# Side-chain swaps in an antibody Fv designed against cytochrome b5 reductase

The target was cytochrome b5 reductase from Pentapetalae, possibly a single domain of the enzyme.

Target sequence: NVPNTPCVFLGCLDPEKFKDFKLVKRTQLSHNVAKFKFALPTPTSVLGLPIGQHISCRGKDSLNEDVVKPYTPTTLDSDVGYFELVIKMYPQGRMSQHFQVMCEGDYLAVKGPK

Starting Fv, numbered sequentially along each chain: VH: QVQLVQSGAEVKKPGSSVKVSCKASGGTSSSFQISWVRQAPGQGLEWMGWILSYNNKTNYAQKFQGRVIITADESSNTAYMELNSLKSEDTAVYYCAKRSEIYSDDDSGSPVYVLGIWGQGTMVTVSS VL: DIVLTQTPLSLPVSLGDQASISCRSSQSRLNSKANDNLHWYLQKPGQSPKLLIYKVSNRASGVPDRFSGSGSGTDFTLKISRVEAEDLGVYFCSQGFLLTPSTFGAGTKLELK

Structure prediction before any mutation:
């Protein structure tokens, strides 16, 4: 199920609601750093993240508790159709636990900009 | 749509090992999580462990720690489960199952993960 | 270590009966918002298990509305409002989290009297 809400702030984000974005590629960069590429609803969509702002990502930790943490994509709105996160994963980090097991085809809940 | 096809039935002697294969087809994803679950005759389901294909990270049930080895070959979309030092109590149907994500259409929480796709099962009989 | 206790282990019924199956989880840390990753699978004779209910009360695709799930905390229930022949088999509850293994109850065999 793909979110079908139109982009309301010149992009795909909603500052009040989490929207789900599909993980389309995971690339391991080192033993504890990976790049996560997420698709936007169309190949021409932009994320809508102004320079200097961030997104909030929601996941589950190992105790099945919700965790929300801020991230800044490495991509810009000029990178249409996708956004990427480069994440260093810490064994004790709660959101890191979520990213550690994400497989291509899974979704990430994202809210912003902030 | 993804299908999981497992290797055929095996008859083994106590003390030996078995290696069951589970080939995924019909999907577009290059990474996956496969669980192995067994079912002794007339009994329930018993989770043995899972593997993540992209880095071969495994998690084993404590009961099978030291006897089970789960591996994956991403290039052939195949996972394997090897169970060593077989005993008669290991006689069971062995299933592989792929993790599926159920996407929530509201802000009700994190995605839901289930064992959504199951192989047909592989009967392993351990007898002298 | 999560232990799921199902009752009953055998449930003889007549076609058309209402059936109710209970599952109790040893995991007490669940809250209503984190929600219960409690699922139900049906294994028909000679077949692999198939997902029936996910996240306590949501029916999987193609599952008739005579199946309903409920519960919270540690106590969960699967109900069948009118049992049909195709509903016979073994029902398993299951609980698991993103990073932890799936756990299954012992199963409840729904069978004709």
């Amino acid at each position: 199920n793909v979110p079908n809400t139109p982009c309301v702030f010149l992009g795909c984000l909603d500052p009040e609601k989490f929207k789900d974005f599909k993980l389309v590629k995971r690339t391991q960069l080192s033993h504890n750093v990976a790049k996560f590429k997420f698709a936007l609803p169309t190949p021409t969509s932009v994320l809508g993240l102004p320079i200097g702002q961030h997104i909030s990502c929601r996941g589950k930790d190992s105790l099945n508790e919700d965790v929300v943490k801020p991230y800044t994509p490495t991509t810009l709105d000029s990178d249409v159709g996708y956004f990427e996160l480069v994440i260093k994963m810490y064994p004790q980090g709660r959101m890191s636990q979520h990213f550690q097991v994400m497989c291509e085809g899974d979704y990430l809940a994202v809210k912003g900009p902030k | 749509q993804v299908q999981l096809v497992q290797s055929g039935a095996e008859v083994k002697k106590p003390g030996s090992s078995v290696k069951v294969s589970c080939k995924a087809s019909g999907g577009t994803s290059s990474s996956f999580q496969i669980s192995w679950v067994r079912q002794a005759p007339g009994q329930g389901l018993e989770w043995m462990g899972w593997i993540l294909s992209y880095n071969n990270k495994t998690n084993y049930a404590q009961k099978f720690q030291g006897r089970v080895i789960i591996t994956a070959d991403e290039s052939s979309n195949t996972a394997y489960m090897e169970l060593n030092s077989l005993k008669s109590e290991d006689t069971a149907v062995y299933y592989c199952a792929k993790r599926s994500e159920i996407y929530s259409d509201d802000d009700s929480g994190s995605p839901v993960y289930v064992l959504g796709i199951w192989g047909q099962g592989t009967m392993v009989t351990v007898s002298s | 270590d999560i232990v799921l206790t199902q009752t009953p282990l055998s449930l003889p019924v007549s076609l058309g009966d209402q059936a109710s199956i209970s599952c109790r989880s040893s995991q007490s840390r669940l809250n209503s918002k984190a929600n219960d990753n409690l699922h139900w699978y049906l294994q028909k004779p000679g077949q692999s298990p198939k997902l029936l209910i996910y996240k306590v009360s949501n029916r999987a695709s193609g599952v008739p509305d005579r199946f309903s799930g409920s519960g919270s905390g540690t106590d969960f229930t699967l109900k069948i409002s009118r049992v049909e022949a195709e509903d016979l088999g073994v029902y398993f509850c299951s609980q698991g989290f993103l990073l932890t293994p799936s756990t299954f109850g012992a199963g409840t065999k729904l069978e004709l009297k």

All structures and effects on binding described here were computed, and none was tested by experiment.

(1) With lysine in place of heavy-chain Ser31 and tyrosine in place of light-chain Leu99, the variant was predicted to be about level with the starting design. In CDR-H1, Ser31 had hydrogen-bonded to the backbone of target Glu104, whereas the lysine found no steady partner. In CDR-L3, Leu99 had rested against target Ser62, Gln97 and Val101; the tyrosine kept Val101 and bonded to the backbone of target Lys60. Heavy-chain Ser29 and Ser30 lost hydrogen bonds to target Glu104, while heavy-chain Tyr54 and Asn55 made new ones to the target. Gains and losses may have cancelled, and the starting design remained the current lead.

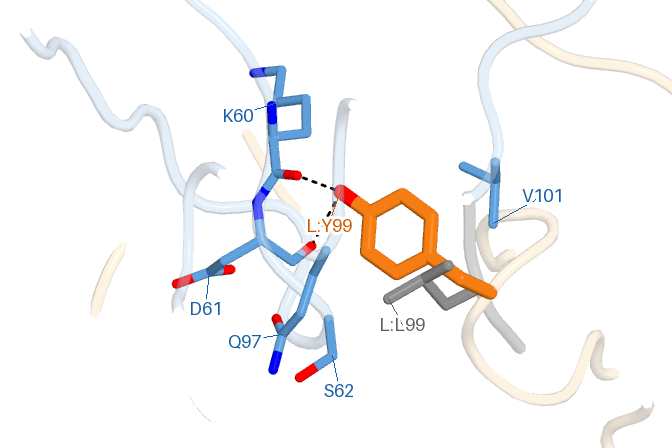
Tyrosine in place of light-chain Leu99 near target Lys60, Ser62, Gln97 and Val101, with the old side chain in gray, the new one in orange and target residues in blue. Here and below, any dashes link polar atoms that lie close in one sampled model; some don't hold up in repeat predictions, and the text doesn't count them.

(2) Valine in place of heavy-chain Phe32 left the modelled interaction essentially undisturbed. Both side chains at this CDR-H1 position only grazed target Cys103, so the aromatic ring probably contributed little to the interface. Heavy-chain Ser29 and Ser31 lost their hydrogen bonds to the backbone of target Glu104, although Ser31 now lay against that residue. The swap was not kept.

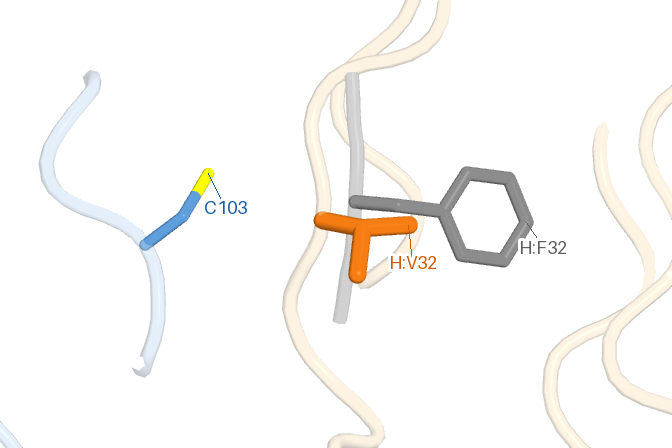
Valine in place of heavy-chain Phe32, shown with target Cys103.

(3) The variant with valine in place of heavy-chain Asp107 matched the current lead in predicted binding. This CDR-H3 aspartate had only brushed target Arg58, and the valine made no lasting contact. Opposite charges can attract, but the result suggested that this loose pairing was worth little. Aspartate was retained.

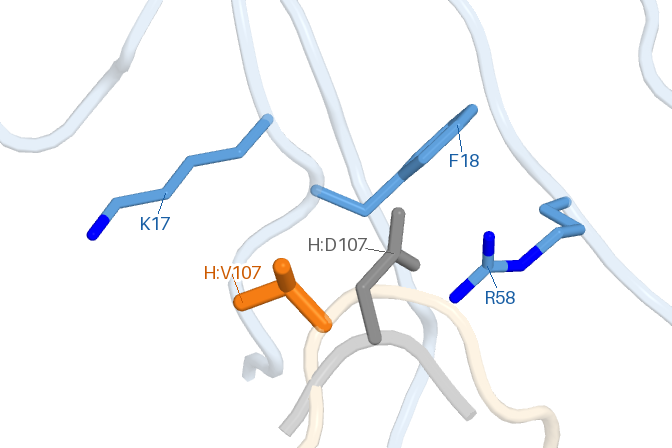
Valine in place of heavy-chain Asp107, shown with target Lys17, Phe18 and Arg58.

(4) Tyrosine in place of heavy-chain Arg99 amounted to a large predicted setback. From CDR-H3, the arginine had formed a salt bridge with target Asp106 and a hydrogen bond to the backbone of target Val101. The variant could not be placed on the target with confidence, so its contacts were unknown. A neutral, rigid ring cannot reproduce the charge or flexible reach of arginine, which plausibly explained the loss. The swap was discarded.

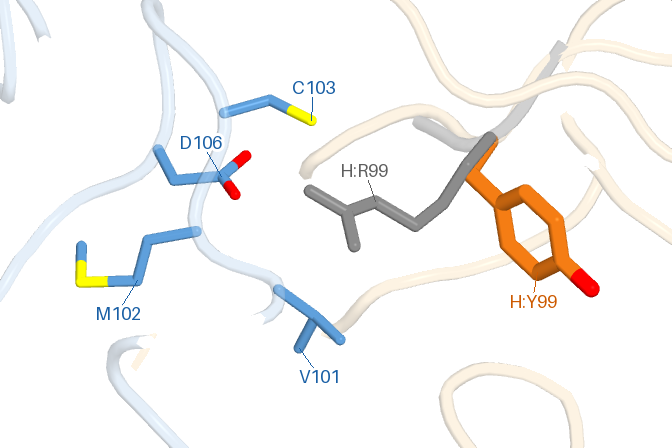
Tyrosine in place of heavy-chain Arg99, laid onto the earlier design's pose beside target Val101, Met102, Cys103 and Asp106.

(5) Prediction placed glutamine in place of heavy-chain Glu101 far above the current lead. The CDR-H3 glutamate had lain against target Asp106 and Tyr107 and bonded to the backbone of the latter, but this held its negative charge close to that of Asp106. Glutamine, nearly identical in shape but neutral, preserved the packing and the hydrogen bond. Relief of the repulsion was the likeliest source of the gain, which came even though heavy-chain Tyr103 lost its hydrogen bond to target Asp20. This variant became the current lead.

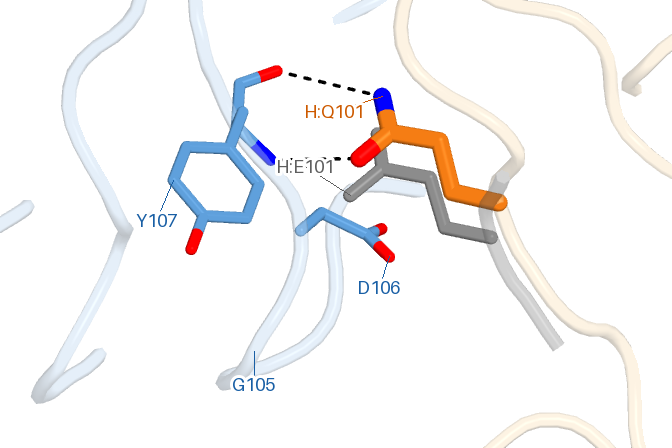
Glutamine in place of heavy-chain Glu101, shown with target Gly105, Asp106 and Tyr107.

(6) With threonine in place of light-chain Phe97, the computed interaction was neither clearly reinforced nor undermined. The CDR-L3 phenylalanine had leaned on target Asn64. The smaller, polar threonine instead met target Ser62 and Leu63 and hydrogen-bonded to the Ser62 backbone, while light-chain Leu99 lost contact with target Val101. One set of contacts appeared to have been traded for another of similar value, and the current lead stood.

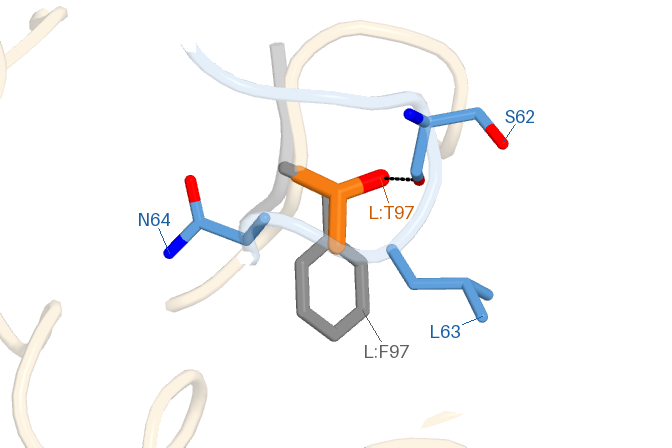
Threonine in place of light-chain Phe97, shown with target Ser62, Leu63 and Asn64.

(7) The variant carrying lysine in place of heavy-chain Tyr113 underperformed the current lead in the predictions. The CDR-H3 tyrosine had made only glancing contact with target His98 and Asp106, and the lysine skirted Asp106 without forming a salt bridge. Such faint contacts did not explain the decline. Hydrogen bonds were lost elsewhere, from heavy-chain Ser110 to target Asp66 and from light-chain Asn31 to target Glu65, so the ring may have helped to position the surrounding loops. Tyrosine was retained.

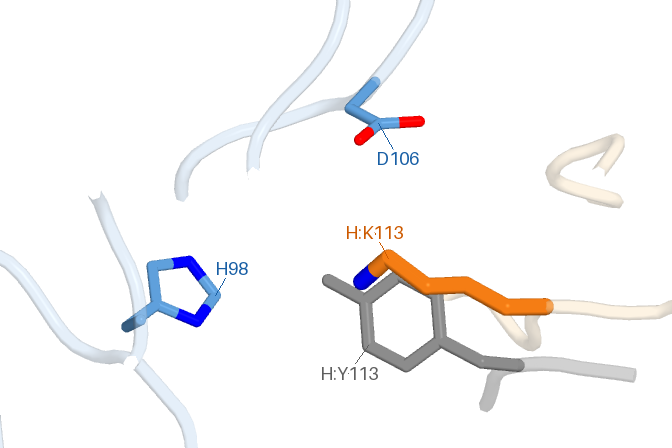
Lysine in place of heavy-chain Tyr113, shown with target His98 and Asp106.

(8) For proline in place of heavy-chain Leu52 together with phenylalanine in place of heavy-chain Tyr54, the modelled result was a severe setback. Within CDR-H2, Leu52 had packed against Val101 on a target helix, and Tyr54 had lain along target Arg26, hydrogen-bonding to it and to the backbone of target Gln100. The proline scarcely reached Val101, and the phenylalanine had no stable contact. Proline restricts the backbone and might have displaced the loop, but this variant alone could not apportion the blame. The pair was rejected.

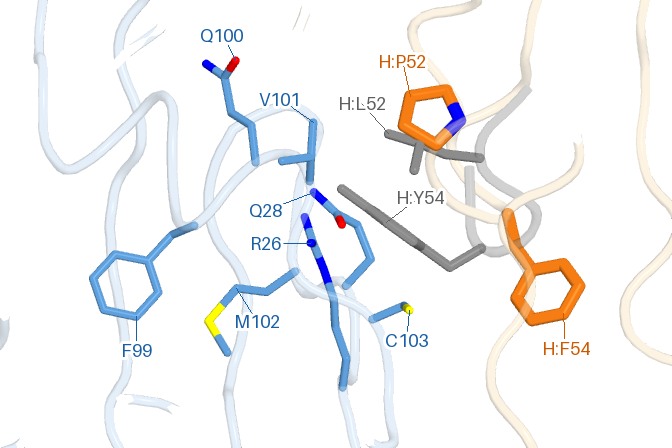
Proline in place of heavy-chain Leu52 and phenylalanine in place of heavy-chain Tyr54, shown with target Arg26, Gln100, Val101 and Cys103.

(9) Evaluated on its own, phenylalanine in place of heavy-chain Tyr54 ranked above the current lead in predicted binding. Without the hydroxyl, the hydrogen bonds to target Arg26 and Gln100 disappeared, but the ring stayed against Arg26 and now also settled on target Val101 and Cys103. This largely nonpolar patch apparently rewarded close packing more than hydrogen bonding. The result also implicated the proline in the preceding setback, since the same phenylalanine did well with heavy-chain Leu52 intact. The variant became the current lead, with heavy-chain Gln101 carried forward.

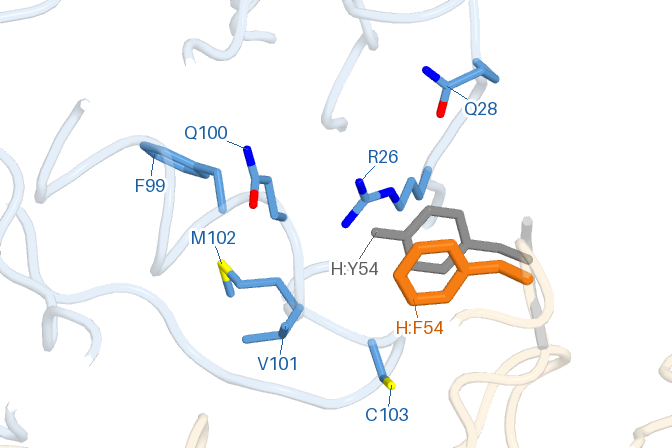
Phenylalanine in place of heavy-chain Tyr54, shown with target Arg26, Gln100, Val101 and Cys103.

(10) Owing to isoleucine in place of heavy-chain Arg99, the predicted interaction was weakened. The short hydrocarbon side chain held no steady contact, forfeiting the salt bridge to target Asp106 and the hydrogen bond to the backbone of target Val101. Heavy-chain Gln33 took over bonding to that backbone and met target Cys103, and heavy-chain Phe54 reached target Met102, but these gains did not compensate. Together with the tyrosine variant, this pointed to a need for a long, positively charged hydrogen-bond donor. Arginine stayed.

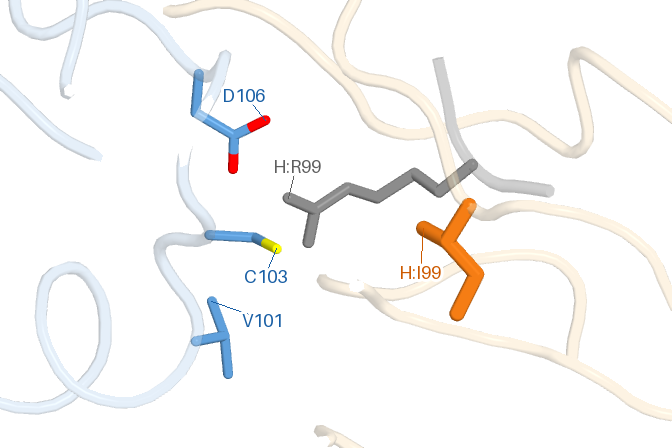
Isoleucine in place of heavy-chain Arg99, shown with target Val101, Cys103 and Asp106.

(11) With glutamine in place of heavy-chain Asp107, the variant was computed to be on a par with the current lead. Like valine before it, glutamine gave up the marginal approach to target Arg58 and found no other partner. Heavy-chain Ser29 and Ser30 also lost hydrogen bonds to target Glu104 without evident cost. Acidic, nonpolar and neutral polar side chains had thus fared alike at this position, and the swap was not adopted.

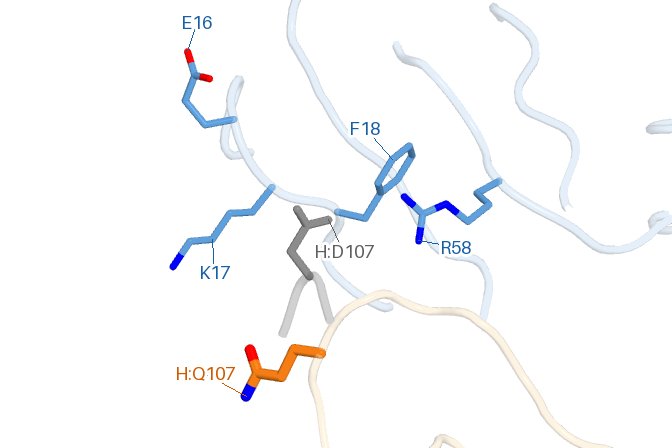
Glutamine in place of heavy-chain Asp107, shown with target Glu16, Lys17, Phe18 and Arg58.

(12) Arginine in place of heavy-chain Tyr103, combined with histidine in place of heavy-chain Pro111, yielded a predicted improvement. Tyr103 had packed against target Asp20 and Tyr107; the arginine maintained that packing and added a salt bridge to Asp20. Pro111 had lain at the fringe of target Lys60, whereas the histidine hydrogen-bonded to Asp20. These CDR-H3 swaps therefore converged on the same carboxylate, which probably benefited from complementary partners, although their separate contributions were unresolved. Both entered the current lead.

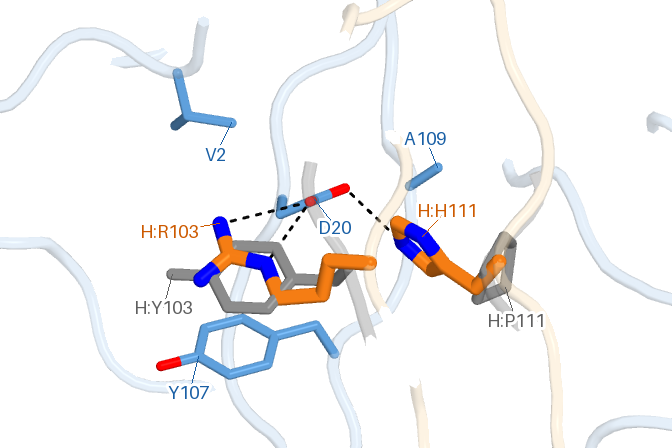
Arginine in place of heavy-chain Tyr103 and histidine in place of heavy-chain Pro111, shown with target Val2, Asp20, Tyr107 and Ala109.

(13) Modelling put leucine in place of light-chain Phe97 roughly level with the current lead. The phenylalanine, by then resting on target Leu63 and Asn64, gave way to a residue that hydrogen-bonded to Asn64 from backbone to backbone. Such a bond requires no particular side chain, and, as with threonine, the ring seemed dispensable. With no advantage predicted, phenylalanine remained.

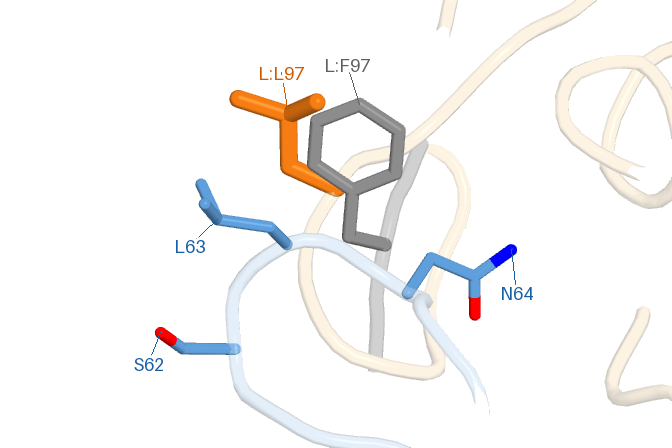
Leucine in place of light-chain Phe97, shown with target Ser62, Leu63 and Asn64.

(14) Lysine in place of heavy-chain Gln101 sharply undermined the modelled interaction. A positive charge might have been expected to suit target Asp106, yet the lysine merely lay against Asp106 and Tyr107, forming no salt bridge and losing the hydrogen bond to the Tyr107 backbone. Heavy-chain Arg103 also stopped packing on target Asp20, and heavy-chain Ser110 lost its bond to target Asp66. The site seemed to need a precisely placed polar group without a charge, particularly as heavy-chain Arg99 already paired with Asp106. Glutamine was kept.

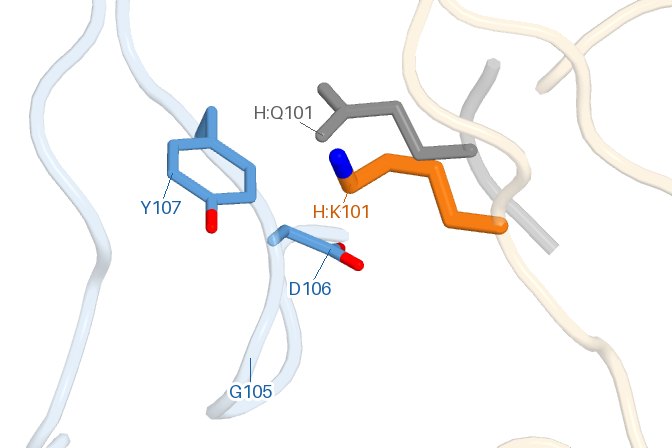
Lysine in place of heavy-chain Gln101, shown with target Gly105, Asp106 and Tyr107.

(15) The variant with tyrosine in place of heavy-chain Gln101 fell far short of the current lead in predicted binding. The ring lay on target Tyr107 but lost the backbone hydrogen bond and the contact with target Asp106. Heavy-chain Arg103 and Ser110 suffered the same losses as with lysine, which new packing by heavy-chain His111 and Tyr113 did not offset. Neutrality alone was evidently insufficient, and the size and bonding geometry of glutamine probably mattered too. The current lead was unchanged.

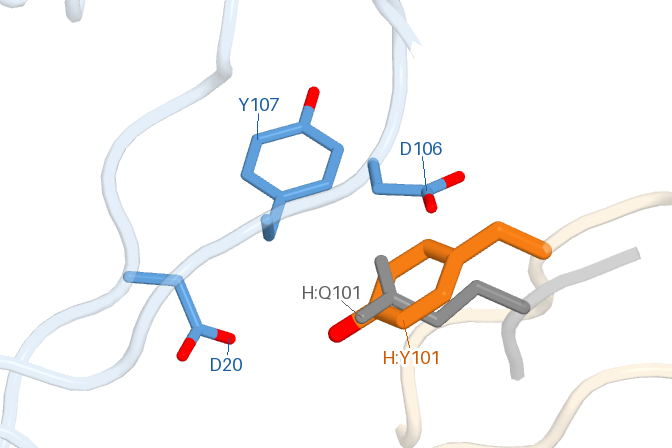
Tyrosine in place of heavy-chain Gln101, shown with target Asp20, Asp106 and Tyr107.

(16) Threonine in place of heavy-chain Ser108, with glutamate in place of heavy-chain Gly109, added up to a neutral change in the predictions. Both original CDR-H3 residues had hydrogen-bonded to target Arg58 through their backbones. The threonine kept only a faint contact, while the glutamate preserved the backbone bond but formed no salt bridge. New bonds from heavy-chain Asp107 and His111 to the backbones of target Phe18 and Tyr107, respectively, may have balanced the loss. Neither swap was carried forward.

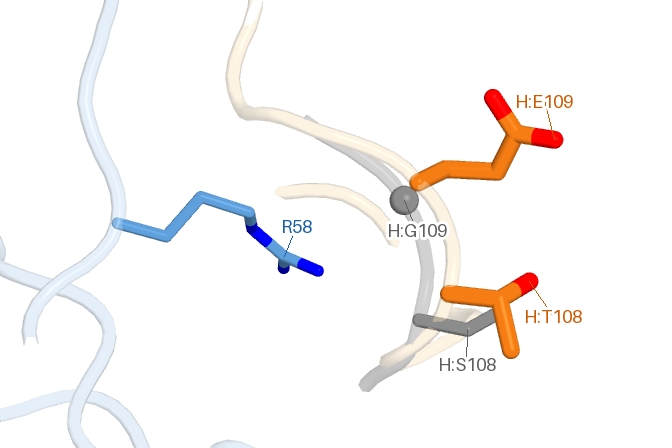
Threonine in place of heavy-chain Ser108 and glutamate in place of heavy-chain Gly109, shown with target Arg58.

The best design overall was variant 12, which differed from the start by heavy-chain Phe54, Gln101, Arg103 and His111. Its interface was modelled with confidence, and it was predicted to bind far better than the starting design.

Final sequence: VH: QVQLVQSGAEVKKPGSSVKVSCKASGGTSSSFQISWVRQAPGQGLEWMGWILSFNNKTNYAQKFQGRVIITADESSNTAYMELNSLKSEDTAVYYCAKRSQIRSDDDSGSHVYVLGIWGQGTMVTVSS VL: DIVLTQTPLSLPVSLGDQASISCRSSQSRLNSKANDNLHWYLQKPGQSPKLLIYKVSNRASGVPDRFSGSGSGTDFTLKISRVEAEDLGVYFCSQGFLLTPSTFGAGTKLELK

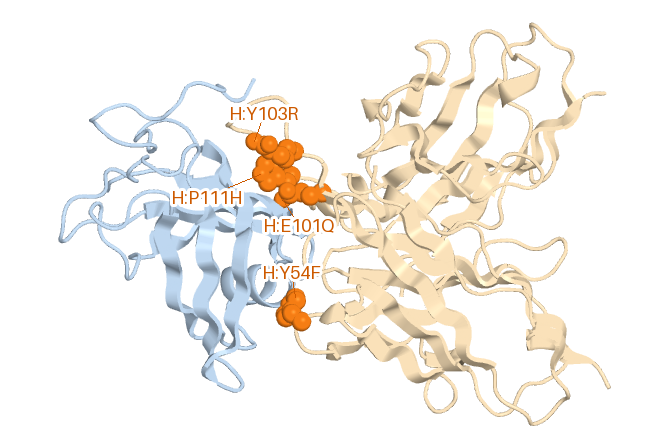
The whole final complex, with the target in pale blue, the binder in pale orange and the side chains that differ from the start as orange spheres.

Taken together, the predictions favored a binder whose CDR-H3 complemented the target's acidic strand residues. Target Asp106 and Tyr107 were best served by arginine at heavy-chain position 99, supplying a salt bridge, and glutamine at position 101, supplying a backbone hydrogen bond without charge repulsion. Target Asp20 favored heavy-chain Arg103 and His111, tested only as a pair. The patch around target Val101 and Cys103 favored nonpolar packing from heavy-chain Leu52 and Phe54, and heavy-chain Tyr113 was preferred to lysine. Heavy-chain positions 32 and 107 and light-chain position 97 tolerated the swaps tried but gained nothing from them. In the heavy chain, the predictions argued against replacing Arg99 with an uncharged residue, placing a charge or a bulky ring at position 101, and introducing proline at position 52.